# Substitutions in a minibinder against a putative pterin-4-alpha-carbinolamine dehydratase

The target was a putative pterin-4-alpha-carbinolamine dehydratase from Rhodocyclus.

Target sequence: MHGAADRLDDATAAALLGQLKGWRIVNGRLRKEVPVADFVAAMQLANAVANIAERETHHPELAIAYARVRIDFCTHDVGGLSRNDFICAARIDRLPFLSGASS

Starting binder sequence: HSRRELRRLIEELAEEFYREIRRSQSGDRVRLEAPFYTVHVDFEGMSPREKERFKRMLARSYARIAIRRLRRAS

Structure prediction before any mutation:
């Protein structure tokens, strides 16, 4: 746990997870599934996530379906999760799209 | 690039991405790998018209992200 790209131990990852909303660790990936109203909303969310990922130079795997977007982060270079994964997730949670997620 | 040239570049890239989506499609699914993220799309339950609209929208979204990335790098 020395740099933002270093692999986290499980206890640290669990503590960081507790600061997020609706994220889970699944098979070594930091995952959030976001229901959306339709495909247009799905693409708008995916674009917002991609913009954050580009600014942080840390990119997710996105699964886009008609009314759902799944966001997965991991740090391949370290074979697990790093602080960068959690930084991106926290920034995503601050999107107006998600902070006011009732429709 | 001027606004007109940028719009034209986006349209050209979107057409390229659309062709890639069609080549990459397997049944009702497509997996796209780009330098900045991987996208899985599940078309199951969509009409043929909805699938084509979806693929076109996806291609344009990718084109806009790619152009924004190029402009940010310059």

All structures and binding outcomes described here were predicted computationally, and none was measured.

## 1. F54->A, R72->K

Both substitutions lay in helix 2 of the starting binder, which served as the first template and had no reliable placement on the target. Predicted affinity was about unchanged. Binder A54 rested against target F39, while K72 only grazed target E54 and R55. These contacts brought no evident gain, and neither substitution was kept.

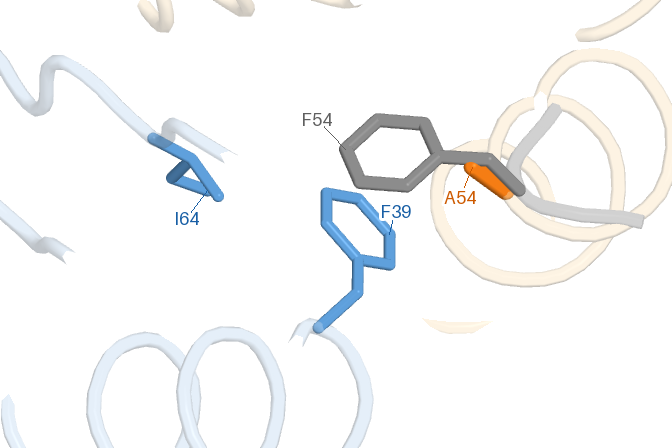
Binder F54->A with target F39 and I64, showing the old side chain in gray, the new in orange and target residues in blue. These views use one predicted model apiece and draw its polar contacts as dashes; the text follows the consensus of the predictions, so the two can differ.

## 2. V41->D, F54->M

Strand 2 received an aspartate and helix 2 a methionine, at positions without established contacts. Computed binding went down. The variant could not be placed reliably either, so no contact explained the decline.

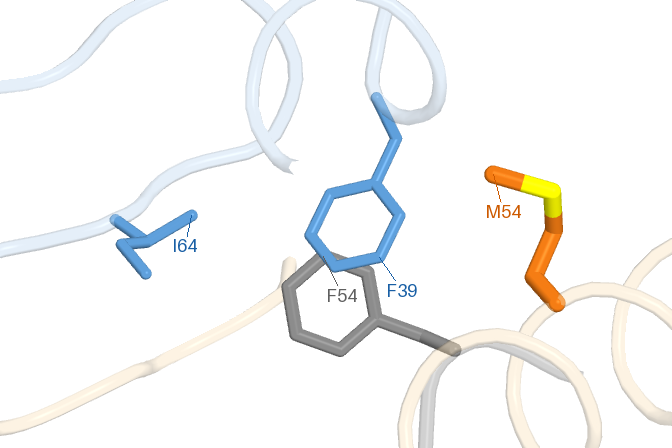
Binder F54->M with target F39 and I64.

## 3. V41->P, S61->Q, I65->A

A proline entered strand 2, alongside two substitutions in helix 2, again where the template's contacts were unknown. The variant was a poorer predicted binder, and its position remained uncertain. Proline lacks a backbone NH and may have disrupted the strand, although its effect was not isolated.

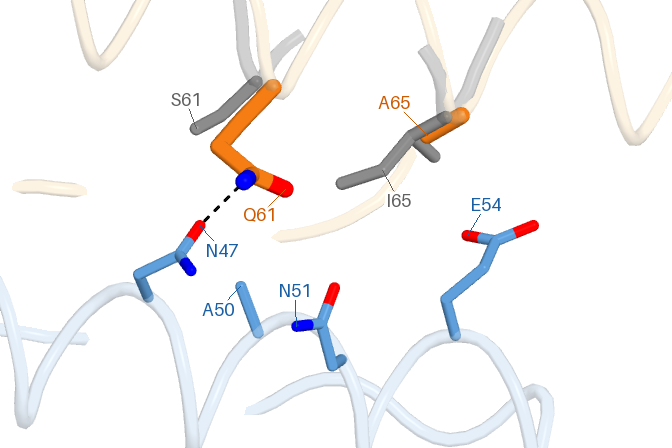
Binder S61->Q and I65->A with target N47, A50, N51 and E54, the old binder superposed on the new pose.

## 4. V39->A, E50->L, M57->R, R72->Q

This variant shortened a strand 2 side chain and redistributed charge along helix 2, all at sites with no known target partner. The modelled interaction stayed much the same. No dependable binding mode emerged, and the starting design remained the template.

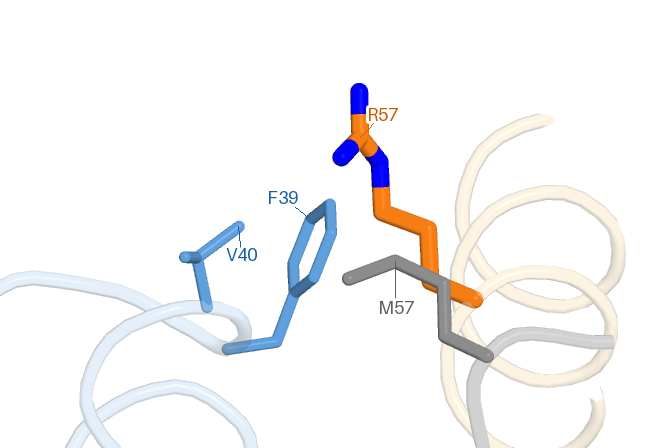
Binder M57->R with target F39 and V40.

## 5. F36->V, Y37->F

Loop residue F36 became smaller, and Y37 in strand 2 lost its hydroxyl. Neither had defined contacts beforehand. Predicted affinity was higher, and this variant became the template.

Binder F37 packed against target A50, H59 and L62, while V36 just brushed target H59. Strand 2 now paired with the target's strand through backbone hydrogen bonds to L62 and I64. Less bulk at position 36 may have let the strands meet, but the two substitutions were not tested separately.

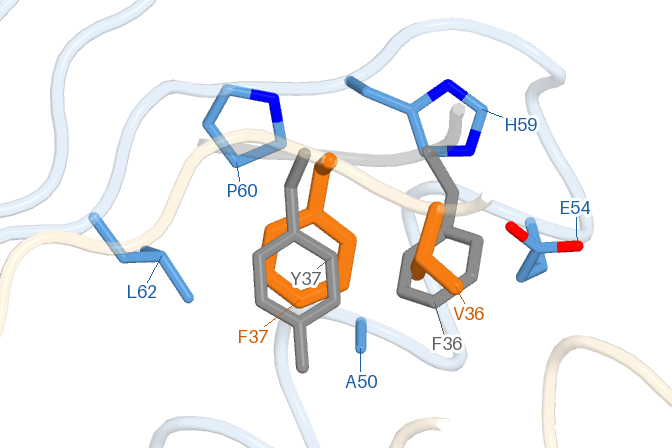
Binder Y37->F and F36->V with target A50, E54, H59, P60 and L62.

## 6. H40->F, D42->V, F54->Q

In strand 2, H40 had made backbone hydrogen bonds with target L62 and I64 and touched A63, while the D42 backbone had bonded to target I64. In helix 2, F54 had packed against target F39, M43 and I64. Computed binding went down sharply, and the defined pose was lost. Polar glutamine probably suited that hydrophobic patch poorly, though the strand substitutions may have contributed.

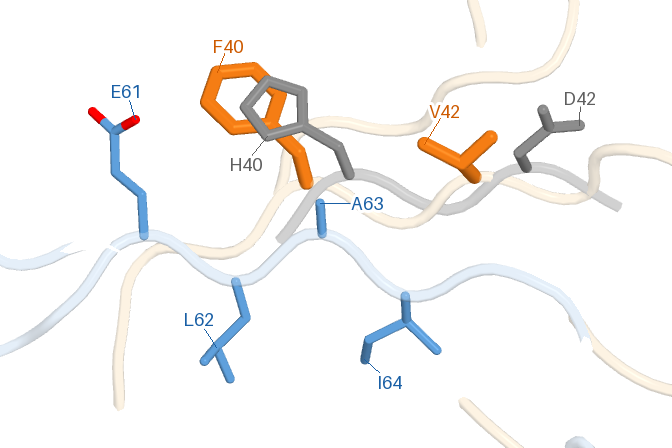
Binder H40->F and D42->V with target E61, L62, A63 and I64.

## 7. F37->Y, H40->Y, R53->E, R69->K

Binder F37 had contacted target A50, H59 and L62, and H40 had joined the strand pairing. In helix 2, R53 had leaned on target F39, and R69 had formed a salt bridge with target E54 and a hydrogen bond to H59. The modelled interaction got weaker. With no trustworthy placement, the loss could not be assigned to any one substitution.

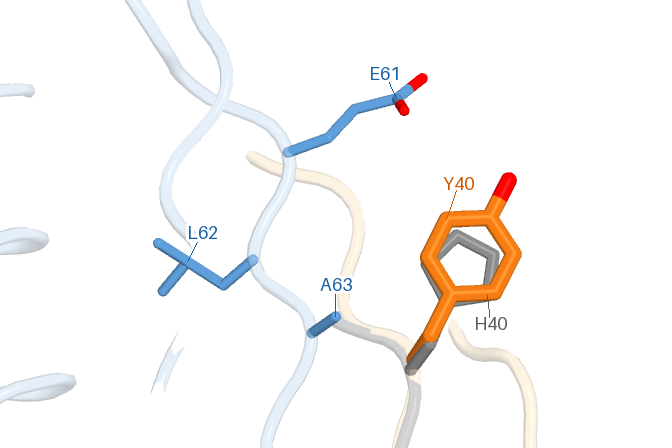
Binder H40->Y with target E61, L62 and A63.

## 8. V39->F, R53->V, R69->Q

Binder V39 in strand 2 had sat against target L62 and I64, R53 against target F39, and R69 against target E54 and H59. Predicted affinity was far lower, and the complex became ill defined. Phenylalanine may have crowded the paired strands, and neutral glutamine could not have preserved the salt bridge.

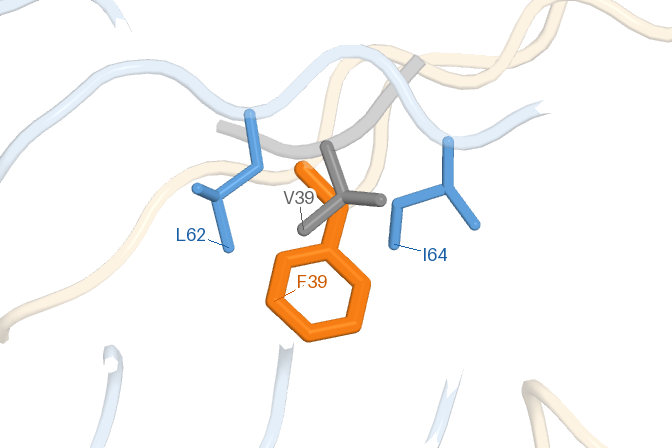
Binder V39->F with target L62 and I64.

## 9. E50->R, F54->L

Both helix 2 residues had touched target F39, with F54 also reaching target M43 and I64. This variant was expected to be a much weaker binder and had no secure pose. Leucine, although hydrophobic, may have covered the patch less well than a phenyl ring. The charge reversal at position 50 was another possible cause.

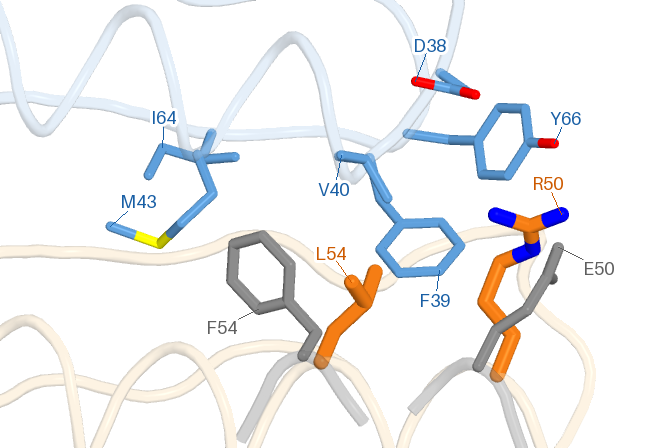
Binder F54->L and E50->R with target F39, M43, I64 and nearby residues, the variant superposed on the template's pose.

## 10. T38->I, L58->V

Binder T38 in strand 2 had touched target E61 and paired with the backbone of target L62. In helix 2, L58 had packed against target M43. Computed binding went down, leaving no reliable contacts to inspect. Valine is shorter than leucine and less favorable in helices, while isoleucine may have been a poorer neighbor for charged E61.

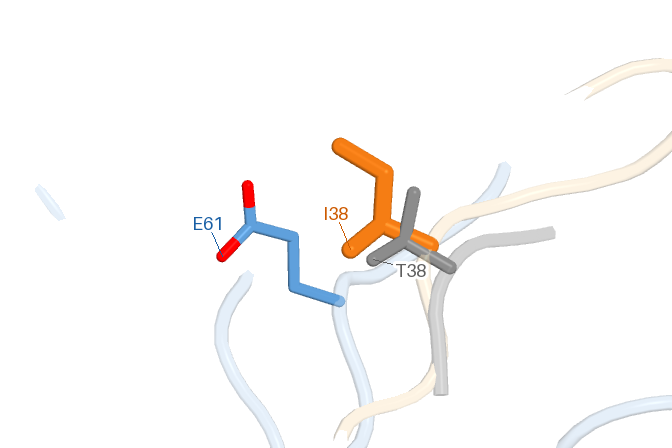
Binder T38->I with target E61.

## 11. F37->Y, M46->A, E50->Q, R69->K

Binder loop residue M46 had lain against target F39 and Y66, and E50 against target F39. Binder F37 had contacted target A50, H59 and L62, and R69 target E54 and H59. The result was a poorer predicted binder with an uncertain placement. It shared F37->Y and R69->K with variant 7, which cast suspicion on that pair without distinguishing between them.

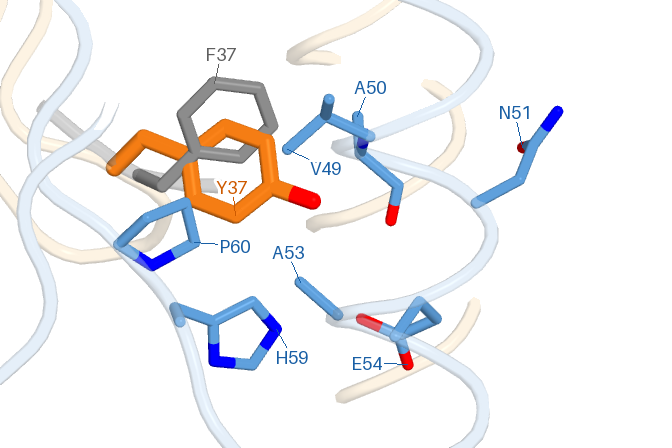
Binder F37->Y with target A50, E54, H59, P60 and nearby residues.

## 12. T38->W, H40->V, D42->M, R68->Q

Binder T38, H40 and D42 had supplied the backbone pairing with target L62 and I64, and R68 in helix 2 had hydrogen-bonded to target N51. The modelled interaction got much weaker, with no dependable pose. Backbone bonds require no particular side chain, so the strand substitutions may have acted through strand shape or crowding. Losing the arginine may also have mattered.

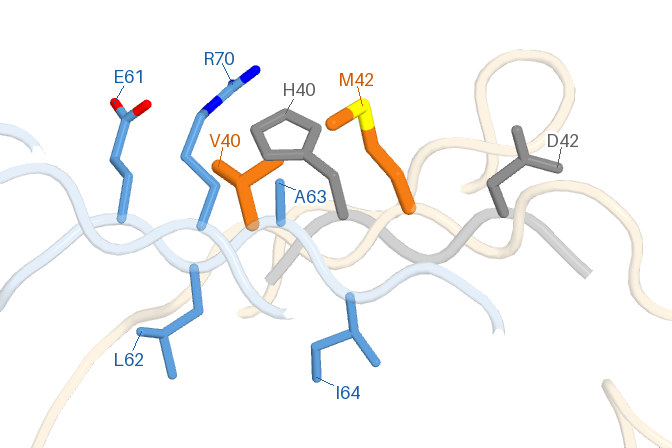
Binder H40->V and D42->M with target E61, L62, A63, I64 and R70.

## 13. V39->A, G45->N, E50->D, L58->K

Binder V39 had contacted target L62 and I64, and loop residue G45 had grazed target Y66. Binder E50 and L58 had met target F39 and M43, respectively. Predicted affinity was much lower, and the binder's position was unresolved. A plausible cause was lost hydrophobic packing, with alanine leaving a gap and lysine bringing charge beside target M43.

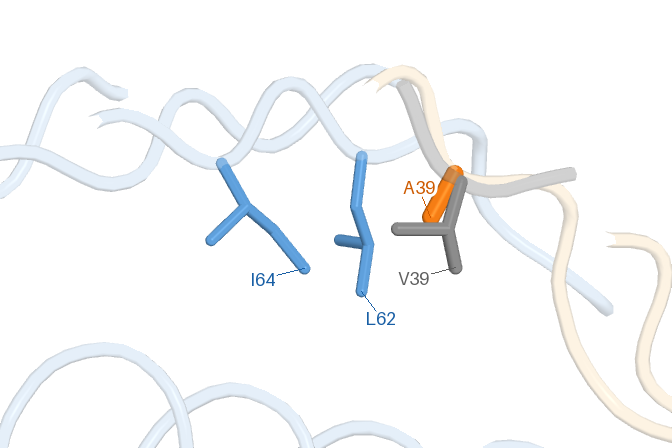
Binder V39->A with target L62 and I64.

## 14. D42->Q, R69->H

Binder D42 had paired with the backbone of target I64, and R69 had engaged target E54 and H59. Computed binding went down steeply, and no clear pose remained. Histidine, shorter and mostly neutral, was unlikely to reproduce the salt bridge. The backbone contact alone did not explain any preference for aspartate at position 42.

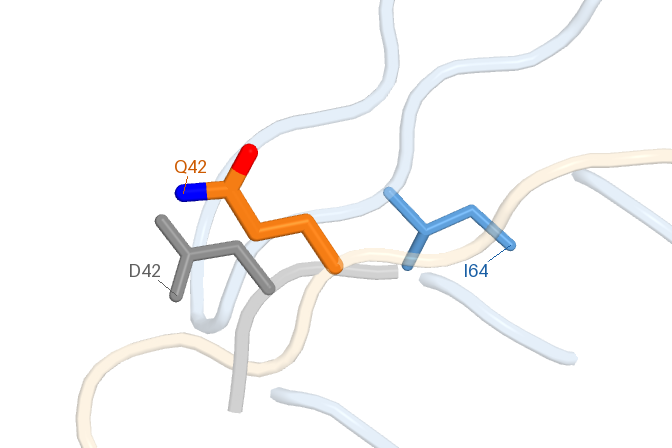
Binder D42->Q with target I64, the variant superposed on the template's pose.

## 15. M46->A, R53->Y, F54->Y, L58->A

Together, these loop and helix 2 residues had covered target F39, M43, I64 and Y66. The variant was a far poorer predicted binder and could not be positioned with confidence. Burying a hydroxyl at position 54 while shortening L58 may have spoiled the fit to this nonpolar surface.

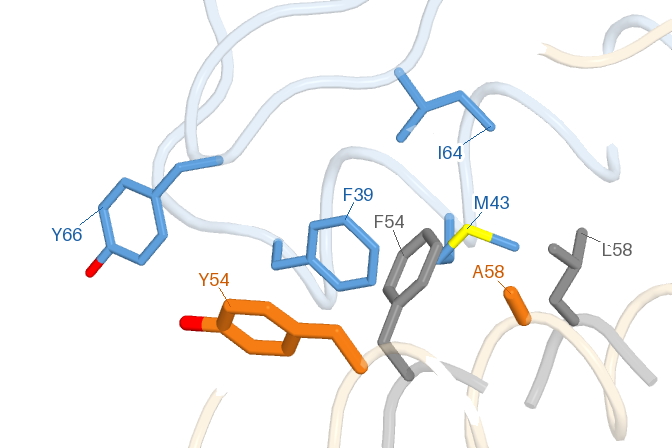
Binder F54->Y and L58->A with target F39, M43, I64 and Y66.

## 16. F37->Y, H40->Y, M46->A

In the template, still variant 5, F37 had touched target A50, H59 and L62, H40 target L62, A63 and I64, and M46 target F39 and Y66. The modelled interaction got stronger, and all three substitutions were carried forward.

Binder Y37 packed against target A50 and L62, Y40 preserved the backbone pairing, and A46 still touched target F39. Binder F43 gained contact with F39 as E50 and R53 lost it, so a better aromatic partner for that ring may have accounted for the gain. The tolerance of F37->Y here made R69->K the likelier shared liability in variants 7 and 11.

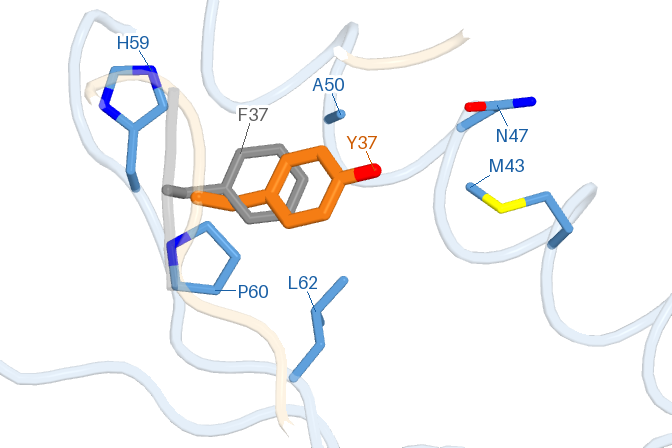
Binder F37->Y with target A50, H59, P60, L62 and nearby residues.

## 17. V39->I, R53->E, I65->Q, I67->V

Binder V39 had packed against target L62 and I64. In helix 2, R53 had only brushed target V40, I65 had rested on target E54, and I67 had lacked a steady contact. Predicted affinity was higher, and the substitutions were kept.

Binder I39 retained the same partners, perhaps filling the space better with its extra carbon. Q65 grazed target A50, while E53 and V67 made no consistent contact. Elsewhere, binder P35 gained a backbone hydrogen bond to target H59, and V36 settled against target A50 and E54. Binder T38 lost its packing with target E61, and R69 its packing and salt bridge with E54. The gain could therefore have reflected a broader adjustment of the interface.

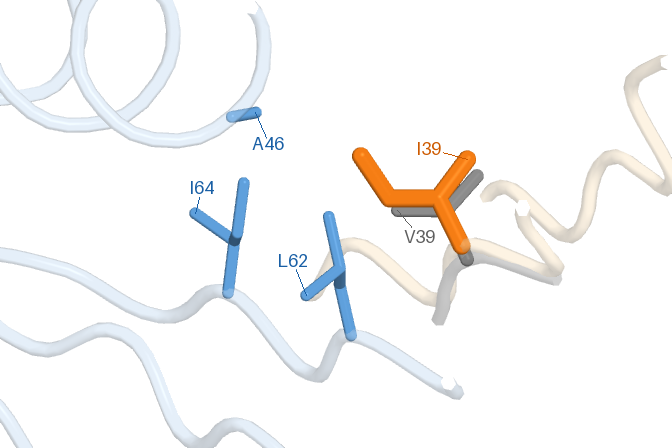
Binder V39->I with target A46, L62 and I64.

## Final design and target preferences

Variant 17 was the best design overall. It had a confidently modelled interface and was expected to be a far stronger binder than the starting design.

Final binder sequence: HSRRELRRLIEELAEEFYREIRRSQSGDRVRLEAPVYTIYVDFEGASPREKEEFKRMLARSYARQAVRRLRRAS

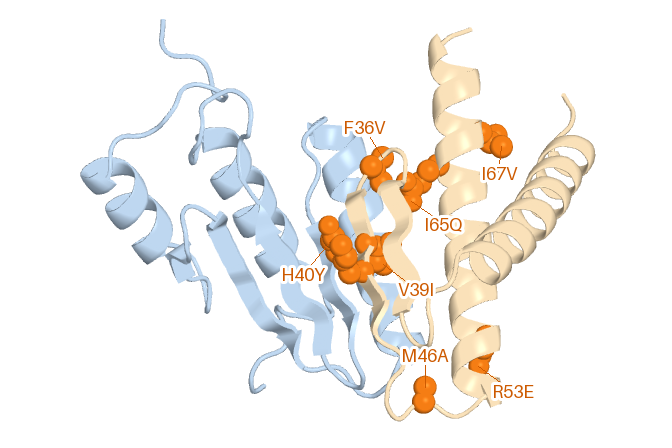
The final complex, with the target in pale blue, the binder in pale orange and side chains that differ from the start as orange spheres.

Because every variant combined substitutions, preferences at single positions remained inferences. The predictions favored a binder strand whose backbone at positions 38, 40 and 42 paired with target P60, L62 and I64. Supporting it were a compact V36, phenylalanine or tyrosine at 37 against target A50 and L62, and branched aliphatic residues at 39 and 41 against target I64.

They also favored nonpolar cover for target F39, V40 and M43, supplied by binder F43, A46, F54, M57 and L58. Farther along the target helix, the partners were polar: binder S61 hydrogen-bonded to target N47 and R68 to target N51, while binder R68 and R72 formed salt bridges with target E54.

The predictions argued against proline or aspartate at binder position 41 and, once a pose was established, against alanine or phenylalanine at 39. From then on, every variant replacing T38, D42, E50, F54, L58 or R69 also had lower predicted affinity, although E50 and R69 were not among the final contacts. Overall, they favored preserving the paired strand, fitting hydrophobic side chains closely beside it, and keeping arginine within reach of target E54.